A tryptophan sits in the acidic C-terminal tail of the target, a HicB-like antitoxin domain-containing protein from Eubacteriales. That tail, the N-terminal strand and an acidic loop following a helix make up the site for an antibody Fv. None of these antibodies has been made or assayed, so every structure and outcome is computed.

Target sequence: MKFIYPAVFSKTDDGSYQGYFPDLECCYAKGDTLEDAVDDANEAAYNWISLELSEEDCSLPSVSDISDMNLKEGDIVRNISVNIRFYEGWDE

Starting design: VH: QVQLQQSGPRLVRPSQTLSLTCAISGDSITKGLLAWSWIRQSPSRGLEWLGRTWYNVGWINDYAVSVKSRITVNPDTSRNQFTLQLNSVTPEDTALYYCARQTIVRVKFSIWGQGTLVTVSS VL: QSALTQPASVSGSPGQSITISCTGTSSDVRKLKYVSWYQQHPDKAPKVLLYEATKRSSGVSSRFSGSKSGNTASLTISGLQAEDQADYHCSSILSSSSIVFGGGTKLTVL

Predicted complex (target, then binder):
Amino acid sequence: MKFIYPAVFSKTDDGSYQGYFPDLECCYAKGDTLEDAVDDANEAAYNWISLELSEEDCSLPSVSDISDMNLKEGDIVRNISVNIRFYEGWDE
Amino acid sequence: QVQLQQSGPRLVRPSQTLSLTCAISGDSITKGLLAWSWIRQSPSRGLEWLGRTWYNVGWINDYAVSVKSRITVNPDTSRNQFTLQLNSVTPEDTALYYCARQTIVRVKFSIWGQGTLVTVSS
Amino acid sequence: QSALTQPASVSGSPGQSITISCTGTSSDVRKLKYVSWYQQHPDKAPKVLLYEATKRSSGVSSRFSGSKSGNTASLTISGLQAEDQADYHCSSILSSSSIVFGGGTKLTVL
Repeated sequence: MKFIYPAVFSKTDDGSYQGYFPDLECCYAKGDTLEDAVDDANEAAYNWISLELSEEDCSLPSVSDISDMNLKEGDIVRNISVNIRFYEGWDE
Repeated sequence: QVQLQQSGPRLVRPSQTLSLTCAISGDSITKGLLAWSWIRQSPSRGLEWLGRTWYNVGWINDYAVSVKSRITVNPDTSRNQFTLQLNSVTPEDTALYYCARQTIVRVKFSIWGQGTLVTVSS
Repeated sequence: QSALTQPASVSGSPGQSITISCTGTSSDVRKLKYVSWYQQHPDKAPKVLLYEATKRSSGVSSRFSGSKSGNTASLTISGLQAEDQADYHCSSILSSSSIVFGGGTKLTVL
């Protein structure tokens, strides 16, 4: 199953990148390049969502509209796609 | 707490469209891994899942084969509700209709509406 | 015809244990991993008891337990009480992602 959440990236003073997810609380990413930070965001979102799937009545946050984000100049928004399969034995 | 409140007419004539509404409080209809289903119950067929709507990278609808040609389930995000439309009804569609929230990962119907008895007759 | 078969009725006396079966076709055996059980009192909506064949939903008494073996899932109610008199339904998910319910079982507490 595919999940898509926007992540917001900004360049730090040392020229690296940091990222966060408006909809995924305490889900962060970093990298020396934007590409590295985007890859890290993918892994971070995967782990965040996988942990949530352990709950009995698990659900996921609604996805924010970009117009509702408080973006600063230079911020970069990327949609992060995560694929998770959780119906084990169903398709086998 | 999460509650589902049903509304709609209780008498429908054969060949017409059955329309029911389910209002959601305590959850957002766009939350991931939650599906919003219609289920009916009759003495002859017991509980029968009809279909669902749910949000995952856009709206997805799944319908039971038995009604797939006649059913539509529509979300309304602005009112946080969803509707059942069942076209071309016959007396065989007389049943107690429920809306229910499905938790997709656990494959269970965790919250149910109060039920609406719909009679299809002349 | 439902892909899930339940007995039409079962009965027991207070304090006894009873078991309700839910049997799939041979093509549905793998799908019994996601069996759910529901209790329904007269004029009330169903209430989930068990999910994933054996797991109790939050707030459900430990007198309700589930098992599966082969193509059959079972609900066991121990220490039977008058309040347990109700209809019981099993459900599962098909390979098409459609949901199916068993025909239901009426439990009478004598």

Numbering runs sequentially along each chain and follows no antibody scheme. Binder residues are marked VH or VL, and unmarked residues belong to the target. Each design is built on and compared with the parent, the best design so far.

The first design combines VL tyrosine 51 to valine with VL serine 96 to proline, and ranks far worse. In the parent, the framework residue VL Tyr51 lies against Glu56, while VL Ser96 in CDR-L3 has no consistent target contact. The variant cannot be placed reliably on the target. The loss of the ring or proline's constraint on the loop could be responsible, and this pairing does not separate them.

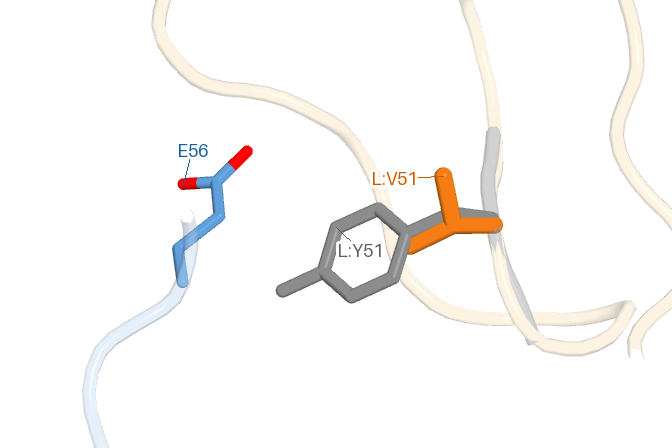
VL tyrosine 51 to valine is overlaid on the parent's pose near Glu56, with the old side chain gray, the new one orange and the target blue. Each close-up shows one of several predicted models, with close polar atoms joined by dashes; some don't hold up in repeat predictions, and the text doesn't count them.

VH asparagine 56 to aspartate leaves predicted binding about the same. In CDR-H2, the asparagine touches Met1 and hydrogen bonds to the Lys2 backbone. Aspartate keeps the Met1 contact without that bond. VH Val57 also loses Ile4, and VH Ile104 loses Phe86 and Tyr87. The contacts do not explain why these losses cost so little. The parent stays.

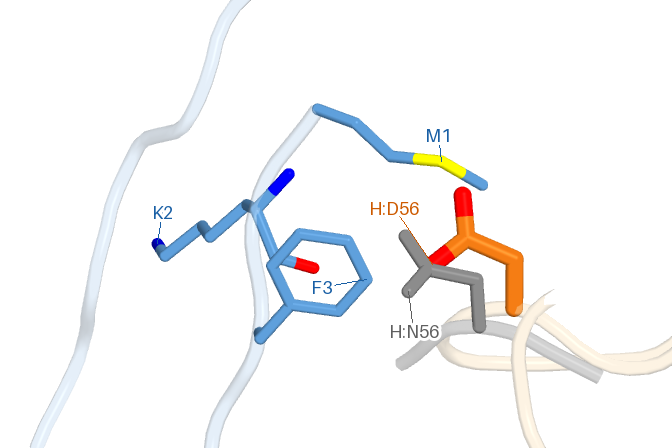
VH asparagine 56 to aspartate is shown with Met1, Lys2 and Phe3.

With VL serine 95 to isoleucine, the design ranks about level with the parent and is set aside. The CDR-L3 serine only grazes Trp90, and isoleucine finds no lasting contact, so the added hydrophobic surface seems to go unused.

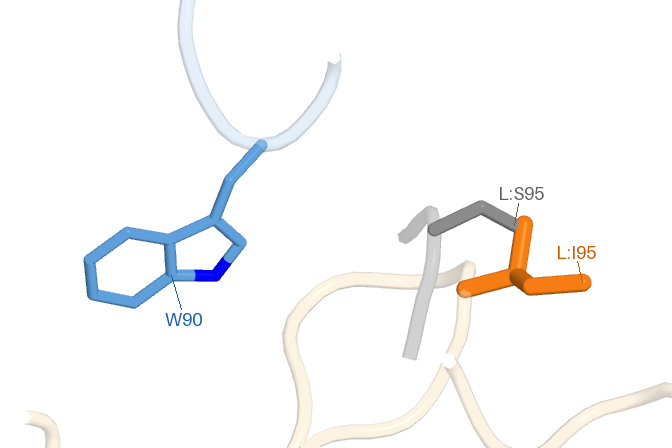
VL serine 95 to isoleucine appears beside Trp90.

VH threonine 103 to histidine is predicted to impair binding severely. The threonine, in CDR-H3, rests on Asp57 of the acidic loop. With histidine, no dependable complex emerges, which suggests that the larger ring fits poorly in a space suited to a small branched side chain.

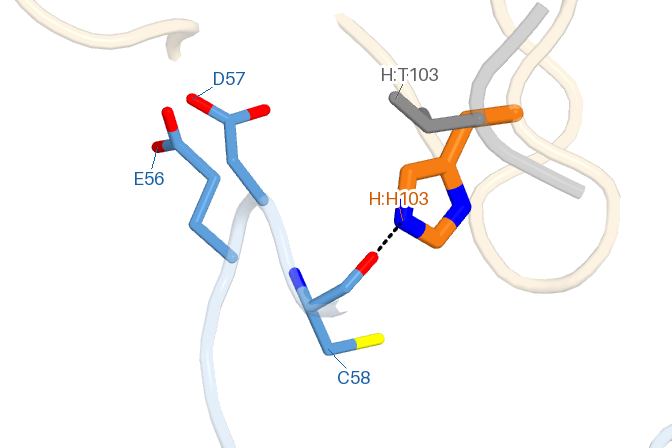
VH threonine 103 to histidine is drawn with Glu56, Asp57 and Cys58.

Changing VH valine 107 to tyrosine gives a far poorer predicted binder. This CDR-H3 valine sits against the ring of Tyr87. The variant's placement is too uncertain to read contacts from, but crowding by the much larger side chain is a plausible cause.

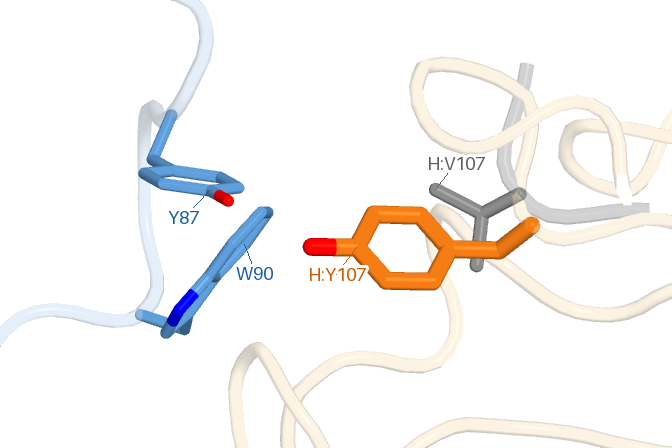
VH valine 107 to tyrosine is shown near Tyr87 and Trp90.

Together, VH valine 107 to leucine and VH serine 110 to valine rank far worse. The parent's VH Val107 meets Tyr87, whereas VH Ser110 just brushes Asp57. The variant has no trustworthy binding geometry. Both designs that enlarge VH Val107 fare badly, consistent with a tight space, although here the second replacement may share the blame.

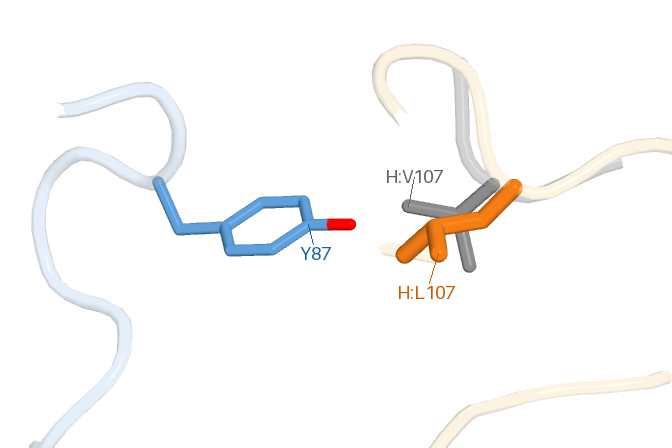
VH valine 107 to leucine is drawn beside Tyr87.

VL serine 95 to asparagine makes little difference to the ranking. Like serine, asparagine only skims Trp90. Its neighbour VL Ser96 gains contact with Trp90, while VH Thr103 loses Asp57. With both a polar and a hydrophobic replacement tolerated, VL position 95 looks peripheral, and the serine stays.

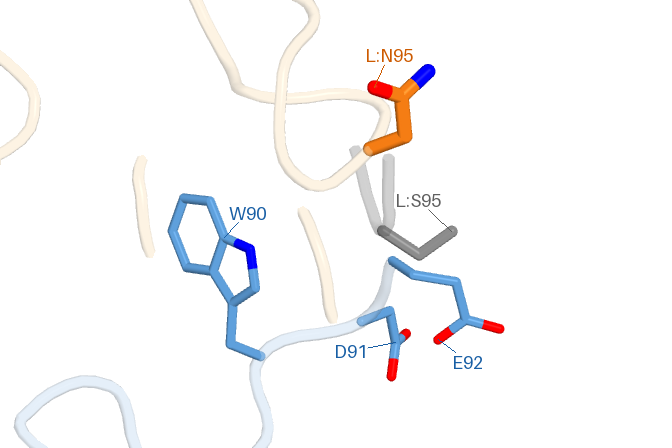
VL serine 95 to asparagine appears with Trp90, Asp91 and Glu92.

The design carrying VL tyrosine 51 to asparagine is expected to be a much weaker binder. It removes the ring that lies against Glu56, and no convincing pose remains. Replacing this tyrosine is therefore enough for a large predicted loss. Its broad face probably supports the glutamate side chain in a way that neither asparagine nor valine can.

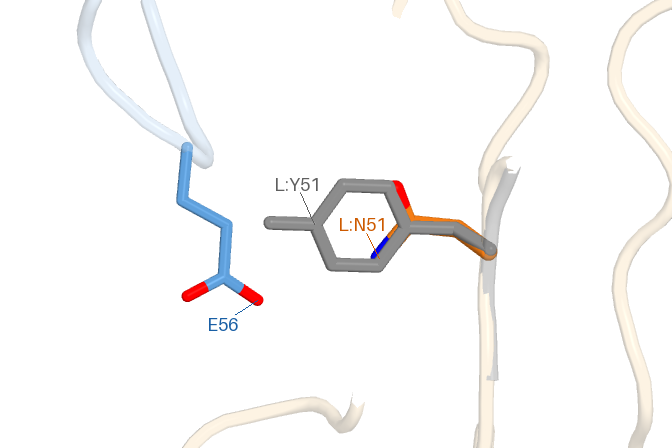
VL tyrosine 51 to asparagine is overlaid on the parent's pose near Glu56.

VL isoleucine 93 to leucine is predicted to improve binding. In CDR-L3, isoleucine contacts Trp90, while leucine reaches Tyr87 as well. VH Thr103 also picks up Cys58. Isoleucine and leucine are the same size, so moving the branch farther from the backbone appears to give a better fit against the tail's aromatic rings. This design becomes the parent.

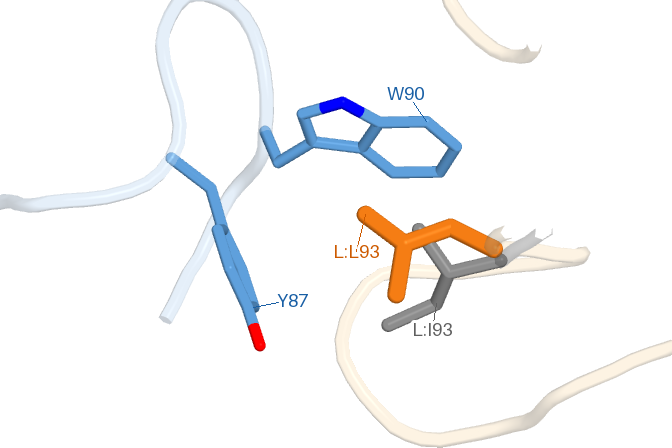
VL isoleucine 93 to leucine is shown with Tyr87 and Trp90.

A far poorer predicted binder results from VH asparagine 56 to tryptophan. Asparagine fits beside Met1 and bonds to the Lys2 backbone, whereas the tryptophan variant has no reliable placement. Since aspartate drops that bond at little cost, bulk against the N-terminal strand is the likelier problem.

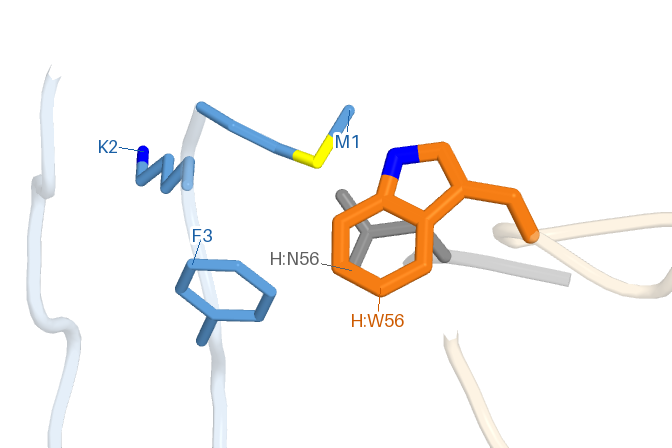
VH asparagine 56 to tryptophan is drawn with Met1, Lys2 and Phe3.

After VL arginine 30 to leucine, the ranking is essentially unchanged. The CDR-L1 arginine hydrogen bonds to the Gly89 backbone, and leucine instead leans on the same residue. The exchange of a polar contact for a nonpolar one seems roughly even, and the parent keeps its arginine.

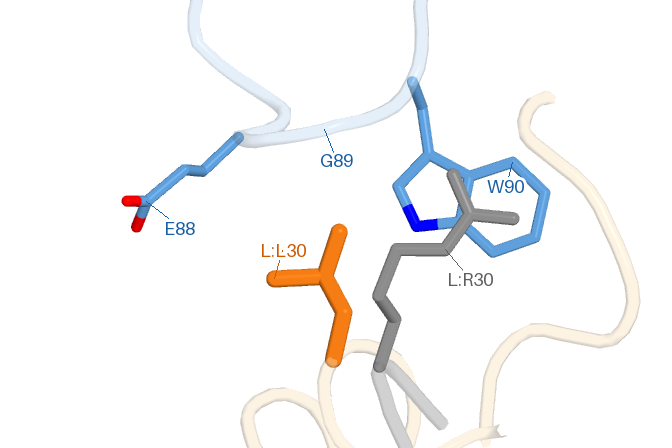
VL arginine 30 to leucine appears near Glu88, Gly89 and Trp90.

Pairing VH valine 57 to isoleucine with VH glutamine 102 to leucine yields a better predicted binder. In the current parent, VH Val57 of CDR-H2 touches Ile4, and the longer isoleucine spans Lys2 and Ile4. VH position 102, in CDR-H3, makes no persistent target contact before or after. Elsewhere, the VH Thr30 backbone gains a hydrogen bond to Ser62, and VH Asn56 meets Phe3. Fuller coverage of the strand may explain the gain, but an indirect effect of the leucine is also possible. Both replacements pass into the new parent.

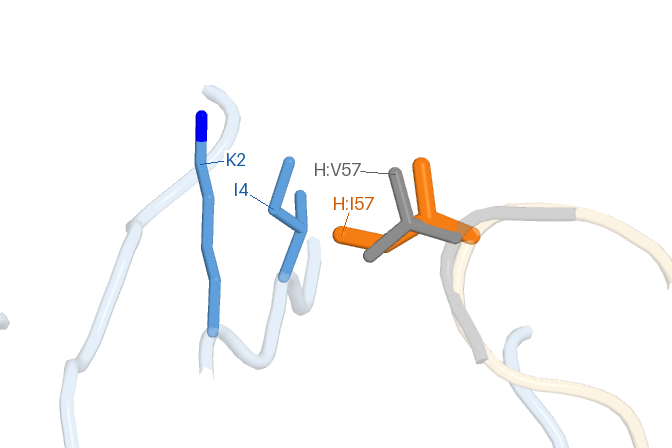
VH valine 57 to isoleucine is shown with Lys2 and Ile4.

VH arginine 106 to lysine ranks about the same as the parent. From CDR-H3, arginine hydrogen bonds to the backbone of Leu53, Ser54, Glu55 and Glu56, where the helix ends. Lysine retains the bond to Leu53 and lies along Glu56 and Cys58. A positive charge suits the exposed carbonyls at a helix end, which may be why either serves. Arginine is retained.

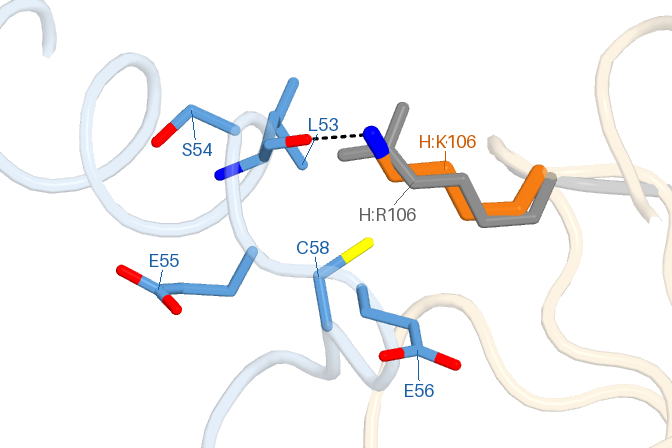
VH arginine 106 to lysine is drawn with Leu53, Ser54, Glu55, Glu56 and Cys58.

VH valine 105 to isoleucine, made with VL arginine 30 to glutamate, is expected to give a weaker binder. The CDR-H3 isoleucine keeps valine's contacts with Cys58 and Phe86 and adds Leu53. VL Arg30 rests on Trp90 in this parent, but glutamate holds no stable contact. VH Ile104 also loses Phe86, VH Val107 loses Tyr87, and the VH Thr30 backbone loses its bond to Ser62. Extra bulk may shift CDR-H3, or the acidic tail may repel glutamate. Neither cause is isolated, and neither replacement is kept.

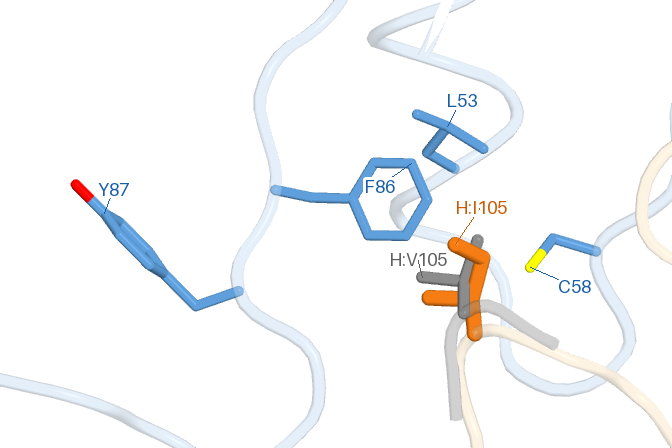
VH valine 105 to isoleucine appears with Leu53, Cys58, Phe86 and Tyr87.

With VL lysine 31 to methionine, the design ranks better. The CDR-L1 lysine lies against Gly89 and Trp90, while methionine makes only glancing contact with Trp90, so the contacts do not account for the gain. The replacement is carried forward.

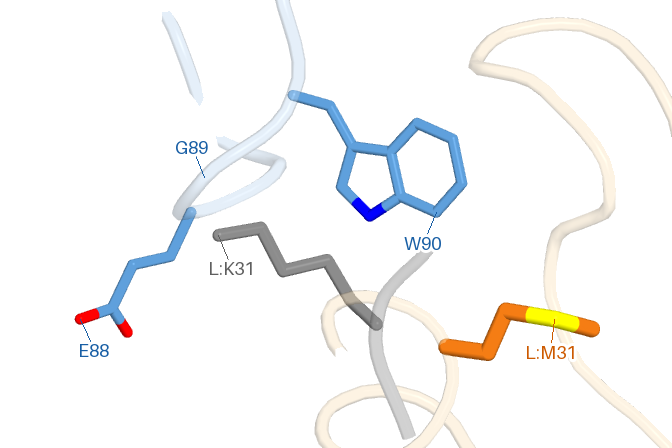
VL lysine 31 to methionine is shown near Glu88, Gly89 and Trp90.

This last design is the best overall. It ranks far better than the start and has a confidently predicted interface. It carries VH valine 57 to isoleucine, VH glutamine 102 to leucine, VL lysine 31 to methionine and VL isoleucine 93 to leucine.

Final design: VH: QVQLQQSGPRLVRPSQTLSLTCAISGDSITKGLLAWSWIRQSPSRGLEWLGRTWYNIGWINDYAVSVKSRITVNPDTSRNQFTLQLNSVTPEDTALYYCARLTIVRVKFSIWGQGTLVTVSS VL: QSALTQPASVSGSPGQSITISCTGTSSDVRMLKYVSWYQQHPDKAPKVLLYEATKRSSGVSSRFSGSKSGNTASLTISGLQAEDQADYHCSSLLSSSSIVFGGGTKLTVL

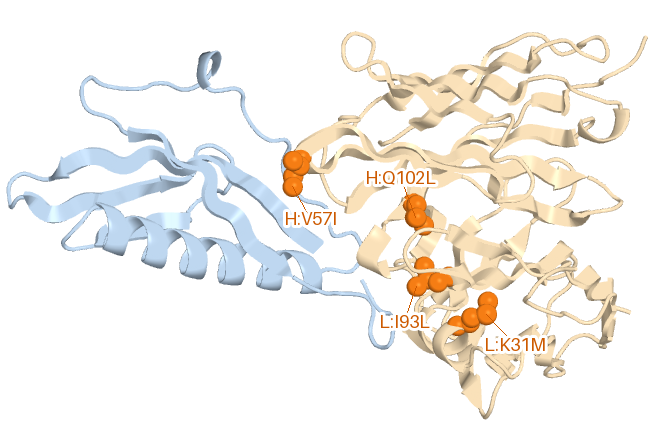
The whole final complex shows the target in pale blue and the binder in pale orange, with side chains that differ from the start as orange spheres.

Against this target, the predictions favor closely fitted hydrophobic side chains around the aromatic residues. VH Leu33 covers Phe3, Leu53, Leu60 and Phe86, VH Ile104 and VH Val105 meet Phe86, and VH Val107 meets Tyr87. VL Tyr34 and VL Leu93 each span Tyr87 and Trp90. Along the N-terminal strand, the preferred arrangement is a small polar residue at VH 56 beside an aliphatic one at VH 57, where isoleucine is favored jointly with VH Leu102. Methionine is preferred to lysine at VL 31, for no evident structural reason.

At the helix end and acidic loop, the predictions favor positive charge and hydrogen bonding: arginine or lysine at VH 106, salt bridges from VH Lys108 to Glu56 and Asp57, and bonds from VL Ser57 and VL Ser58 to Glu56, backed by the ring of VL Tyr51. They argue against losing that ring and against bulky side chains at VH 56, 103 and 107. Enlarging VH Val105 and placing an acid at VL 30 are disfavored at least in combination.